Q: A methionine sits on a helix of this target, offering its oily side chain to a partner. The protein is a YCII-related domain-containing protein from Agrococcus, possibly just one domain of it, and the binder is a 79-residue minibinder.

Target: MAKYLVLTYGDEPAWASMPPEEERRLMAGHRAFAEAAGGAILDTGELEPPSAVVTLRGPAGGEPSATAGPLADNGATLGGYYLLEAAGLDEAKALASLLHESRAGHGGVEIRPVAGG

Starting binder: SALGLLSEEEVERHLAAMREAPDVILDPETDEEGRYRIAEEFYEIAEAIKGQESVPLHKRIGAIPFVRYYRRLAARKEQ

Structure prediction before any mutation:
């Protein structure tokens, strides 16, 4: 068994104007994922909006400076995570494909193998 | 509170209701204030279930979609 960090991304404007049918698919996808993965979900969280994020950066050996907002990303907003245990990447992909974010046309799902597993 | 420790049977009933809630919340005939009220009720139940360690984690996770939905709904209202 190995561990995978499953990261769900969205596009804030698309989230703000999401049609009711897409909302249903989003909710249903997360339910289906939770039911299929079951006890393989070791942890999960829904993240606060980008306005709540603090980024710390600074020169080597110096003091960090705090800035509001996430470290630069390609316009996709990280919305949540699952820590998933699976036999391999193919199984993690199959489970994560149940999430609406994997096929929404905006955002997406990243599946990041956790080192050591 | 009304949402103190829940039996496993009570948790199953609440999660079943949450599976049907999107039809009510997203119904065109439900006014906007009604949507917020229903979503908030399910959000409170979801948070209570999420924090109850006597229920397996994967059964508690089924509540997460409503937390995400409620936050998006609140964000739309602010615009």
């Amino acid at each position: 068994m190995a561990k995978y960090l499953v990261l769900t991304y969205g596009d804030e404007p698309a989230w703000a104007s999401m049609p009711p049918e897409e909302e249903r698919r989003l909710m249903a996808g997360h339910r289906a994922f939770a039911e299929a993965a079951g006890g393989a979900i070791l942890d999960t969280g829904e993240l606060e909006p980008p306005s709540a994020v603090v980024t710390l950066r600074g020169p080597a050996g110096g003091e960090p400076s705090a800035t509001a907002g996430p470290l630069a990303d390609n316009g996709a907003t990280l919305g949540g995570y699952y820590l998933l245990e699976a036999a391999g990447l193919d199984e993690a992909k199959a489970l994560a494909s149940l999430l609406h974010e994997s096929r929404a046309g905006h955002g997406g799902v990243e599946i990041r193998p956790v080192a050591g597993g | 509170s009304a949402l103190g420790l829940l039996s496993e049977e009570e948790v199953e009933r609440h999660l079943a209701a949450m599976r049907e809630a999107p039809d009510v919340i997203l119904d065109p005939e439900t006014d906007e204030e009604g949507r917020y009220r229903i979503a908030e009720e399910f959000y409170e139940i979801a948070e209570a279930i999420k924090g109850q360690e006597s229920v397996p984690l994967h059964k508690r996770i089924g509540a997460i979609p409503f937390v995400r939905y409620y936050r998006r709904l609140a964000a739309r209202k602010e615009q």

How do they meet?

A: That residue, target Met27, touches binder Pro22, Pro65, Phe66 and Tyr69. The binder's third helix supplies most of the interface, with arginines reaching target glutamates, and its first helix lies by target Arg24. Every structure and effect described here comes from prediction rather than measurement. Each design is compared with the reference, the best so far, which is initially the starting binder.

Q: What does Tyr69Ser do in the binder's third helix?

A: Predicted binding is weaker. The tyrosine rests against target Glu23 and Met27, and with serine the binder has no reliable placement. Serine is probably too small to cover that surface.

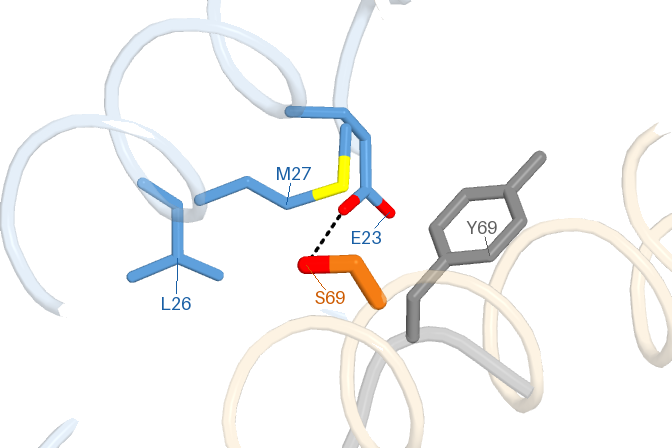
Tyr69Ser near target Glu23, Leu26 and Met27, with the old side chain gray, the new one orange and target residues blue. Only one of the repeated predictions is pictured each time, with dashes for its possible hydrogen bonds; only those that persist from model to model count as bonds in the text.

Q: And Val67Asn, in the same helix?

A: It comes out behind in the prediction. Valine leans on target Glu46, while the asparagine design cannot be positioned with confidence. A nonpolar side chain may suit this spot better.

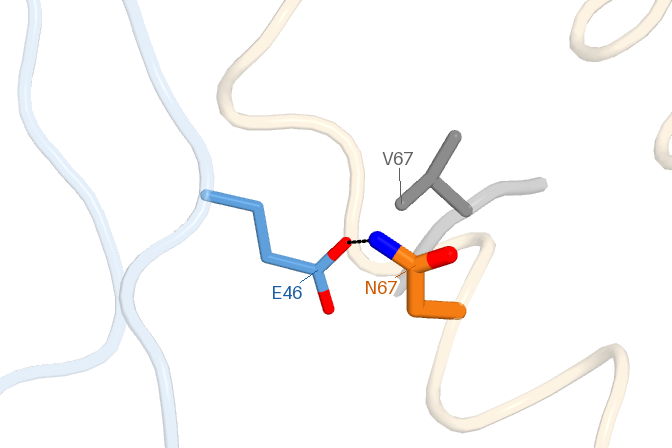
Val67Asn beside target Glu46.

Q: What about combining Asp23Glu, Phe66Asp, Arg71Tyr and Arg76Tyr?

A: Computed binding goes down, and the arrangement becomes uncertain. In the reference, binder Asp23, Arg71 and Arg76 form salt bridges with target Arg24, Glu48 and Glu23, respectively. Tyrosines lack the arginines' charge, and aspartate seems a poor partner for target Met27, but the blame cannot be apportioned.

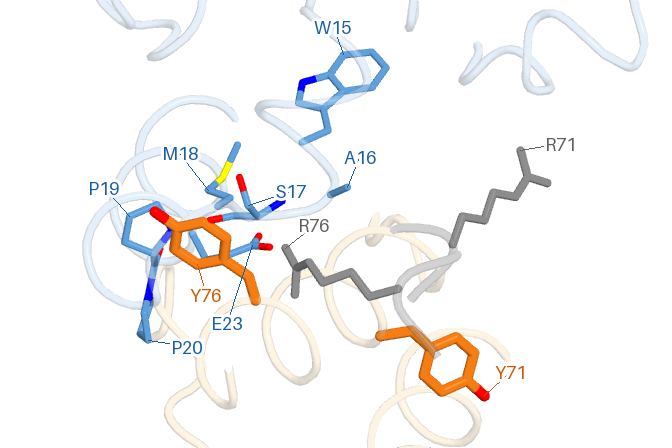
Arg76Tyr and Arg71Tyr laid onto the reference pose, with target Trp15, Ala16 and Glu23.

Q: How do Asp23Asn, Leu26Ala, Asp27Leu and Arg71Ile fare together?

A: Predicted affinity is lower, with no dependable structure of the complex. The design removes charges that pair with target Arg24 and Glu48, and trims a leucine lying on target Pro20, Glu23 and Arg24. Binder Asp27, in a loop, only grazes that arginine. Any of these replacements could contribute.

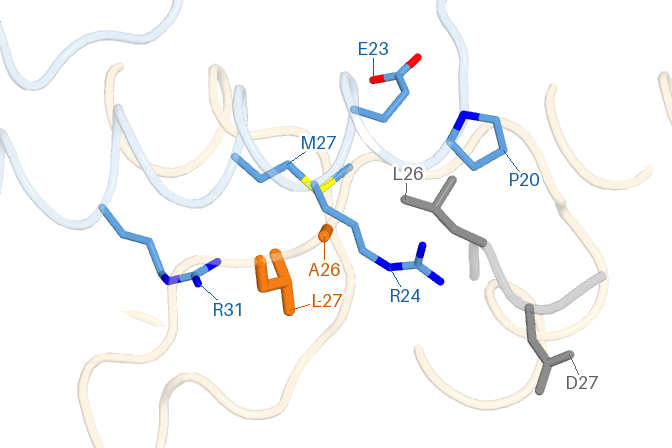
Leu26Ala and Asp27Leu laid onto the reference pose, near target Pro20, Glu23 and Arg24.

Q: And Asp23Ala, Leu26Pro, Arg68Gln and Arg76Ile?

A: This design falls behind in the prediction, and its contacts are uncertain. Binder Arg68 originally hydrogen-bonds to target Thr8 and His30 and pairs with target Glu46 and Glu101. Neutral glutamine cannot keep those salt bridges, though the other lost charges or a proline in the first helix may matter as much.

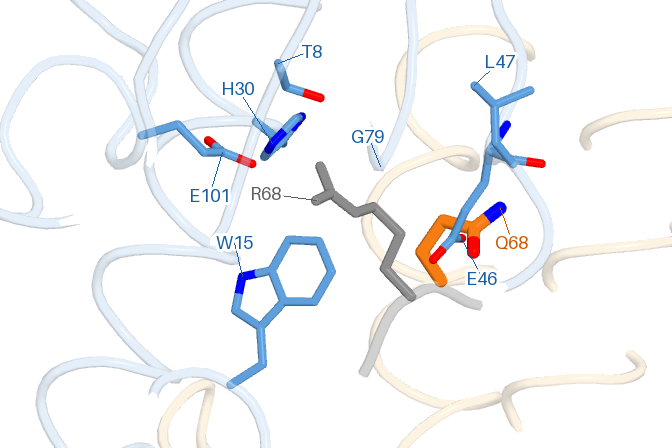
Arg68Gln laid onto the reference pose, among target Thr8, His30, Glu46 and Glu101.

Q: What happens with Leu57Gln alone?

A: Predicted binding weakens. This third-helix leucine meets target Leu42, and no trustworthy placement emerges with glutamine. A polar amide presumably matches that hydrophobic neighbor less well.

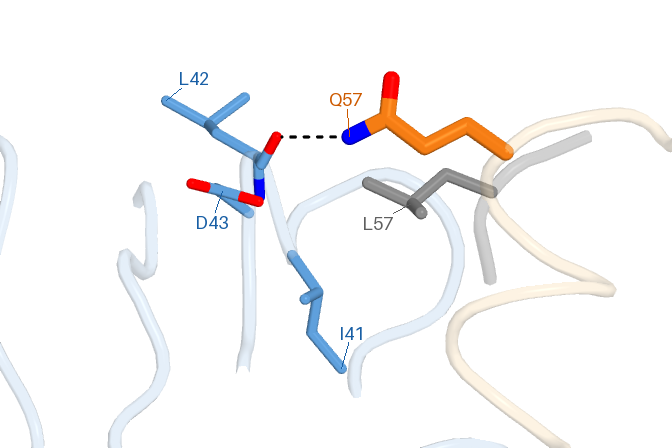
Leu57Gln beside target Ile41, Leu42 and Asp43.

Q: Suppose the replacements are Asp23Gln, Leu26Arg, Leu57Phe and Ile61Gln?

A: Computed binding drops, leaving the binder's position in doubt. Binder Ile61 nestles against target Ala34, Ile41 and Thr44, where glutamine may be too polar, and the new arginine could repel target Arg24. Neither idea is tested separately.

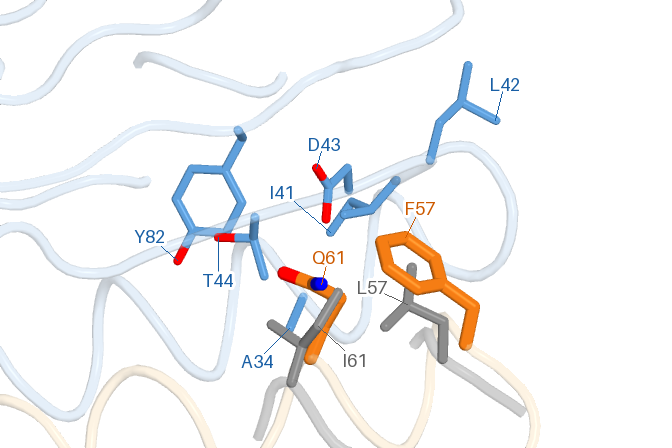
Ile61Gln and Leu57Phe laid onto the reference pose, near target Ala34, Ile41, Leu42 and Thr44.

Q: What does Phe66Ile do?

A: Predicted binding is stronger, and this design becomes the reference. Both side chains reach target Met27 from the third helix, so the smaller, branched one may simply fit better. Elsewhere, binder Leu57 leaves target Leu42, and binder Arg68 loses hydrogen bonds to target His30 and Glu46, so the contacts alone do not explain the gain.

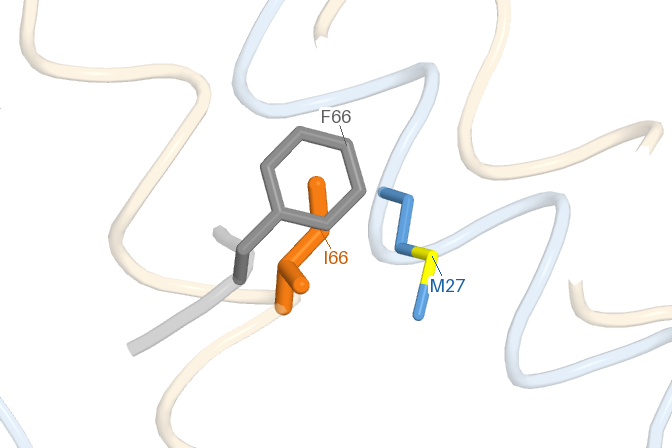
Phe66Ile beside target Met27.

Q: And His58Tyr on that background?

A: Predicted affinity is about the same, so the reference keeps histidine. Either ring lies against Gly38 in a target loop.

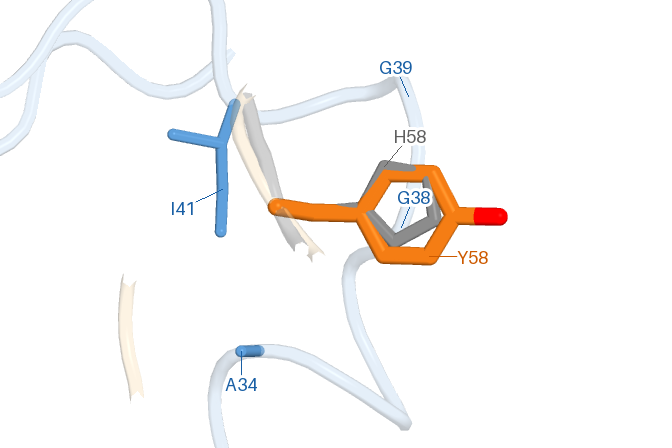
His58Tyr near target Ala34, Gly38, Gly39 and Ile41.

Q: How about Leu26Glu, in the first helix?

A: It comes out behind in the prediction. Leucine spans target Pro20, Glu23, Arg24 and Met27, with a backbone hydrogen bond to that arginine, whereas glutamate keeps only the proline. Binder Arg19 gains contact with target Arg31, but binder Arg76 loses its hydrogen bond to target Ala16. Reduced nonpolar coverage is a likely cause.

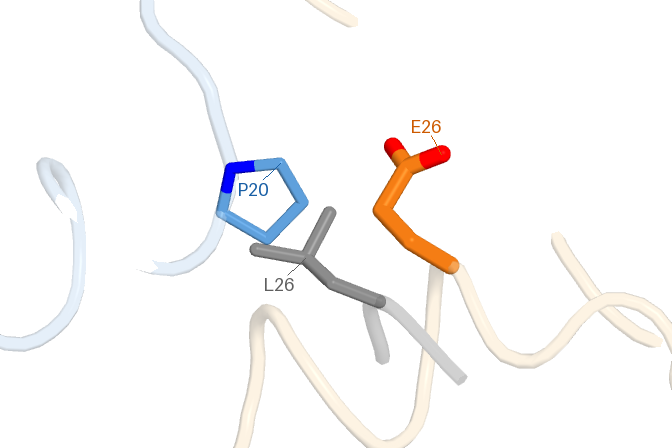
Leu26Glu by target Pro20, with the old binder laid onto the new pose.

Q: What about Arg72Tyr, in the third helix?

A: Predicted binding is far weaker. Arginine lies against target Trp15 and forms a salt bridge with target Glu23, while the tyrosine design finds no convincing position. The site appears to favor a long, positive side chain.

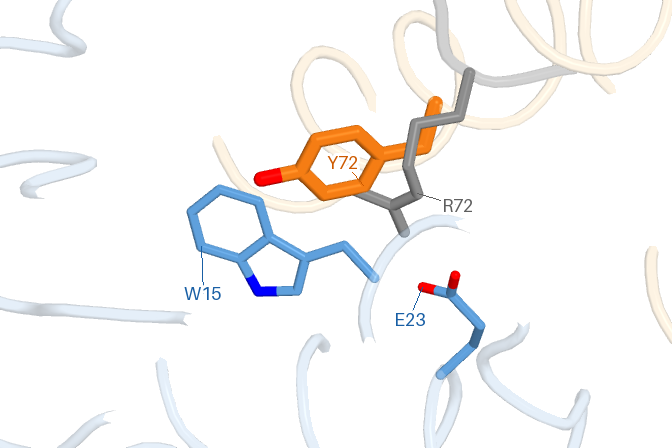
Arg72Tyr laid onto the reference pose, with target Trp15 and Glu23.

Q: What comes of Pro22Ala, in the first helix?

A: Computed binding goes up, making this the new reference. Proline touches target Met27, while alanine merely brushes target Arg31. The binder shifts: its Asp23 trades target Arg24 for Arg31, its Glu32 pairs with target Arg24, and its Leu26 leaves target Pro20 and Glu23 and gains Ala28. Alanine's preference for helices may encourage this rearrangement.

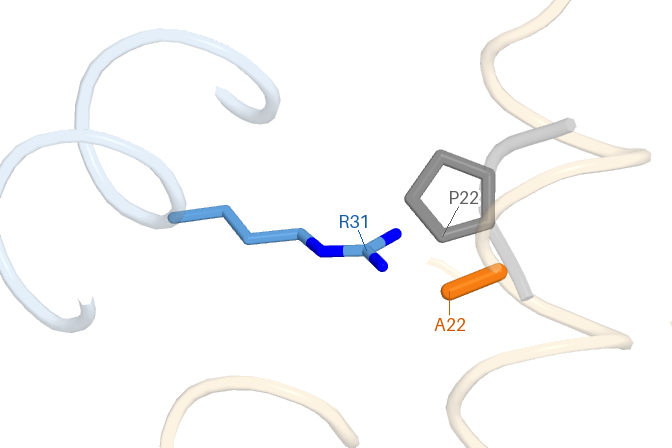
Pro22Ala by target Arg31, with the old binder laid onto the new pose.

Q: And Arg68Tyr?

A: Predicted affinity is lower. In this reference, the arginine contacts target Met27 and pairs with target Glu46. Tyrosine keeps the methionine contact and also touches and hydrogen-bonds to target Glu23, which apparently does not repay the lost salt bridge.

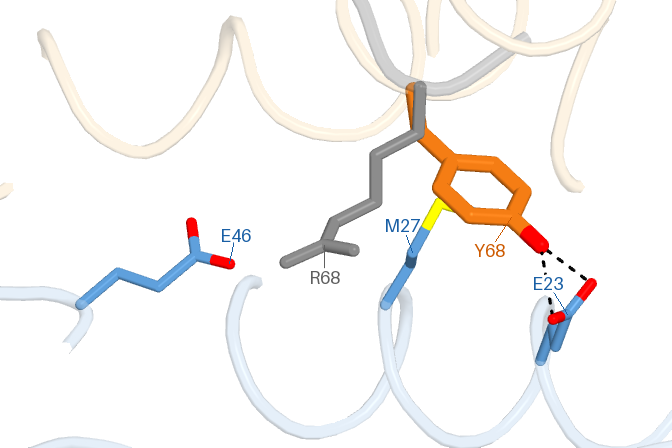
Arg68Tyr among target Glu23, Met27 and Glu46.

Q: How does a design with Ile25Ala, His58Tyr, Pro65Leu and Val67Ile do?

A: It comes out ahead in the prediction, and all four replacements enter the reference. Binder Leu65 touches target His30 as well as Met27. Binder Tyr58 gives up histidine's hydrogen bond to the target Gly38 backbone, but covers target Gly39 along with Ala34 and Gly38. Binder Ala25 and Ile67 make no lasting contact.

The pose moves again, returning binder Leu26 to target Pro20 and Glu23, bringing binder Leu57 onto target Ile41, and breaking the salt bridges gained with Pro22Ala. Leucine in place of proline may improve both helix and packing, but no single replacement can take the credit.

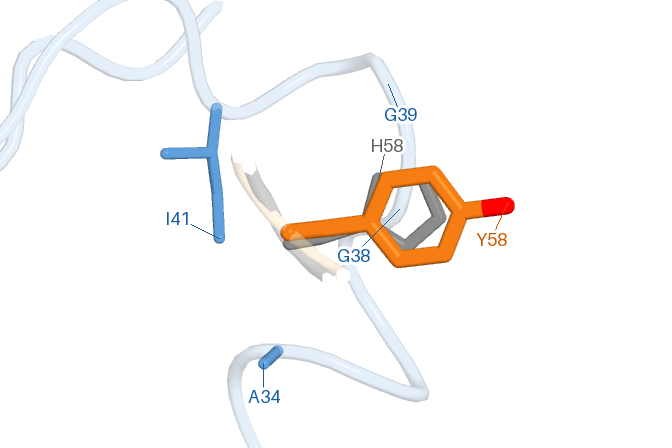
His58Tyr with target Ala34, Gly38, Gly39 and Ile41.

Q: What does Ser7Thr do?

A: Computed binding is essentially unchanged, and serine stays. Neither residue in this binder loop keeps in touch with the target.

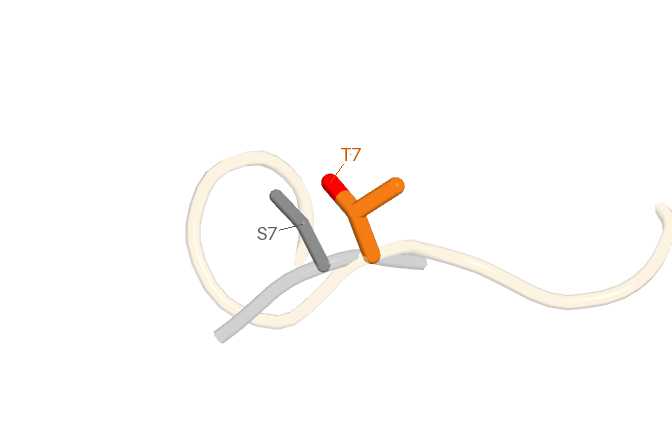
Ser7Thr, with no target residue close enough to draw.

Q: And Asp27Pro?

A: Predicted affinity is much lower. Both residues only skim target Arg24, so the contacts offer no explanation. Proline's rigid backbone may strain this binder loop, right beside binder Leu26.

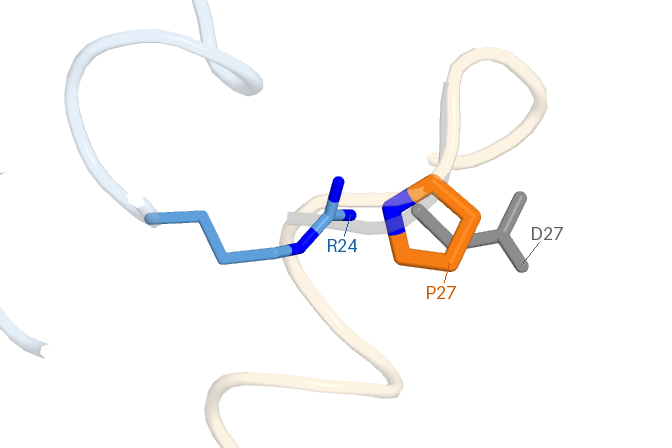
Asp27Pro near target Arg24.

Q: What about Asp27Ala at the same position?

A: It comes out about level in the prediction and is not kept. Alanine also just brushes target Arg24. This suggests that the proline's cost comes from backbone shape rather than from losing the charge.

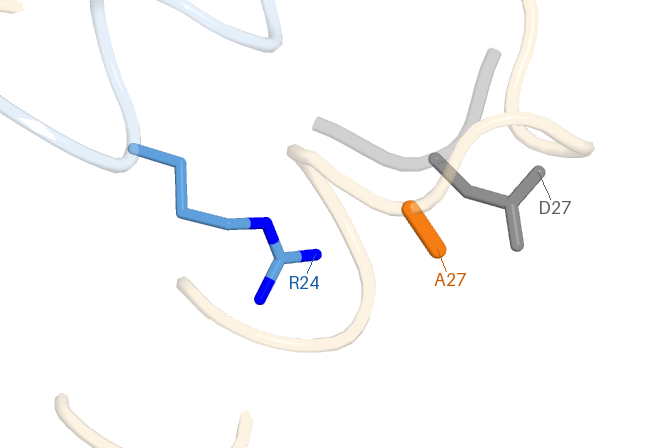
Asp27Ala near target Arg24.

Q: How does Arg19Asp fare in the first helix?

A: Predicted binding is weaker. Arginine rests against target Arg31 despite their like charges, and aspartate makes a salt bridge there instead. However, binder Tyr58 loses contact with target Ala34. Packing may be worth more here than charge pairing.

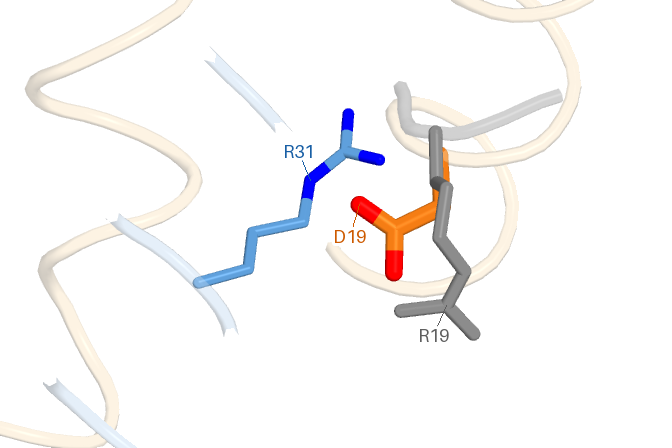
Arg19Asp beside target Arg31.

Q: And Leu26Tyr, Arg35Met, Ile64Ala and Arg76Leu together?

A: Computed binding goes down sharply, with no reliable placement. In the reference, binder Leu26 and second-helix Arg35 both touch target Pro20, binder Ile64 grazes target Thr44, and binder Arg76 hydrogen-bonds to the backbone of target Ala16 and Met18. A leucine side chain cannot make those bonds, and tyrosine may crowd its site, but the effects cannot be separated.

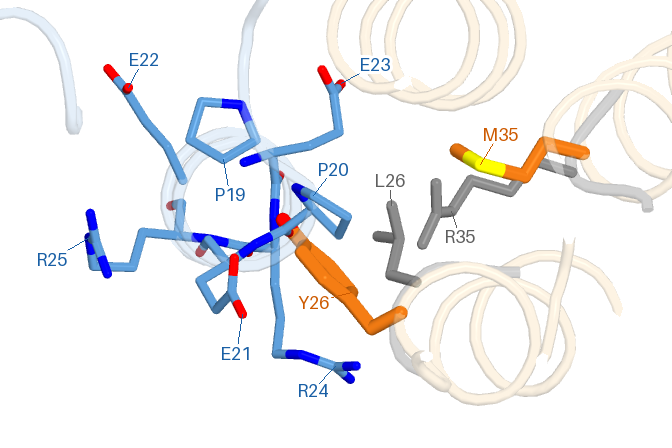
Leu26Tyr and Arg35Met laid onto the reference pose, near target Pro20, Glu23 and Arg24.

Q: Which design is best overall?

A: The one carrying Pro22Ala, Ile25Ala, His58Tyr, Pro65Leu, Phe66Ile and Val67Ile. Its predicted binding is far stronger than the starting binder's, and its interface is modelled with confidence.

Final binder: SALGLLSEEEVERHLAAMREAADVALDPETDEEGRYRIAEEFYEIAEAIKGQESVPLYKRIGAILIIRYYRRLAARKEQ

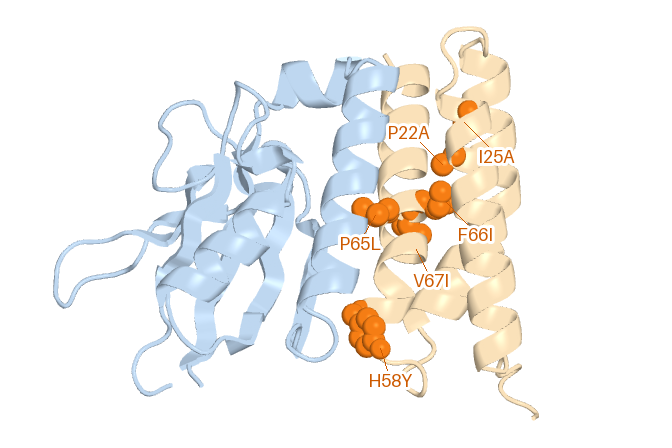
The final complex, with the target pale blue, the binder pale orange and side chains that differ from the start as orange spheres.

Q: So what does this target want from a binder?

A: The predictions favor nonpolar cover around target Met27, supplied by binder Leu26, Leu65 and Tyr69, with isoleucine preferred to phenylalanine at binder position 66. Binder Leu57, Tyr58 and Ile61 extend that cover toward target Ala34, Gly38 and Ile41. They also favor arginines around it: binder Arg68 and Arg71 for target Glu46, binder Arg72 for target Glu23, and binder Arg76 for the target backbone, though only Arg68 and Arg72 are tested singly.

They disfavor the polar replacements tried alone at binder positions 26, 57, 67 and 69, tyrosine at 68 or 72, and charge reversal at 19, even though it creates a salt bridge. Proline also deserves caution, since adding it at binder position 27 greatly lowers predicted affinity, and the designs removing it at 22 and 65, the latter alongside other replacements, come out ahead in the prediction.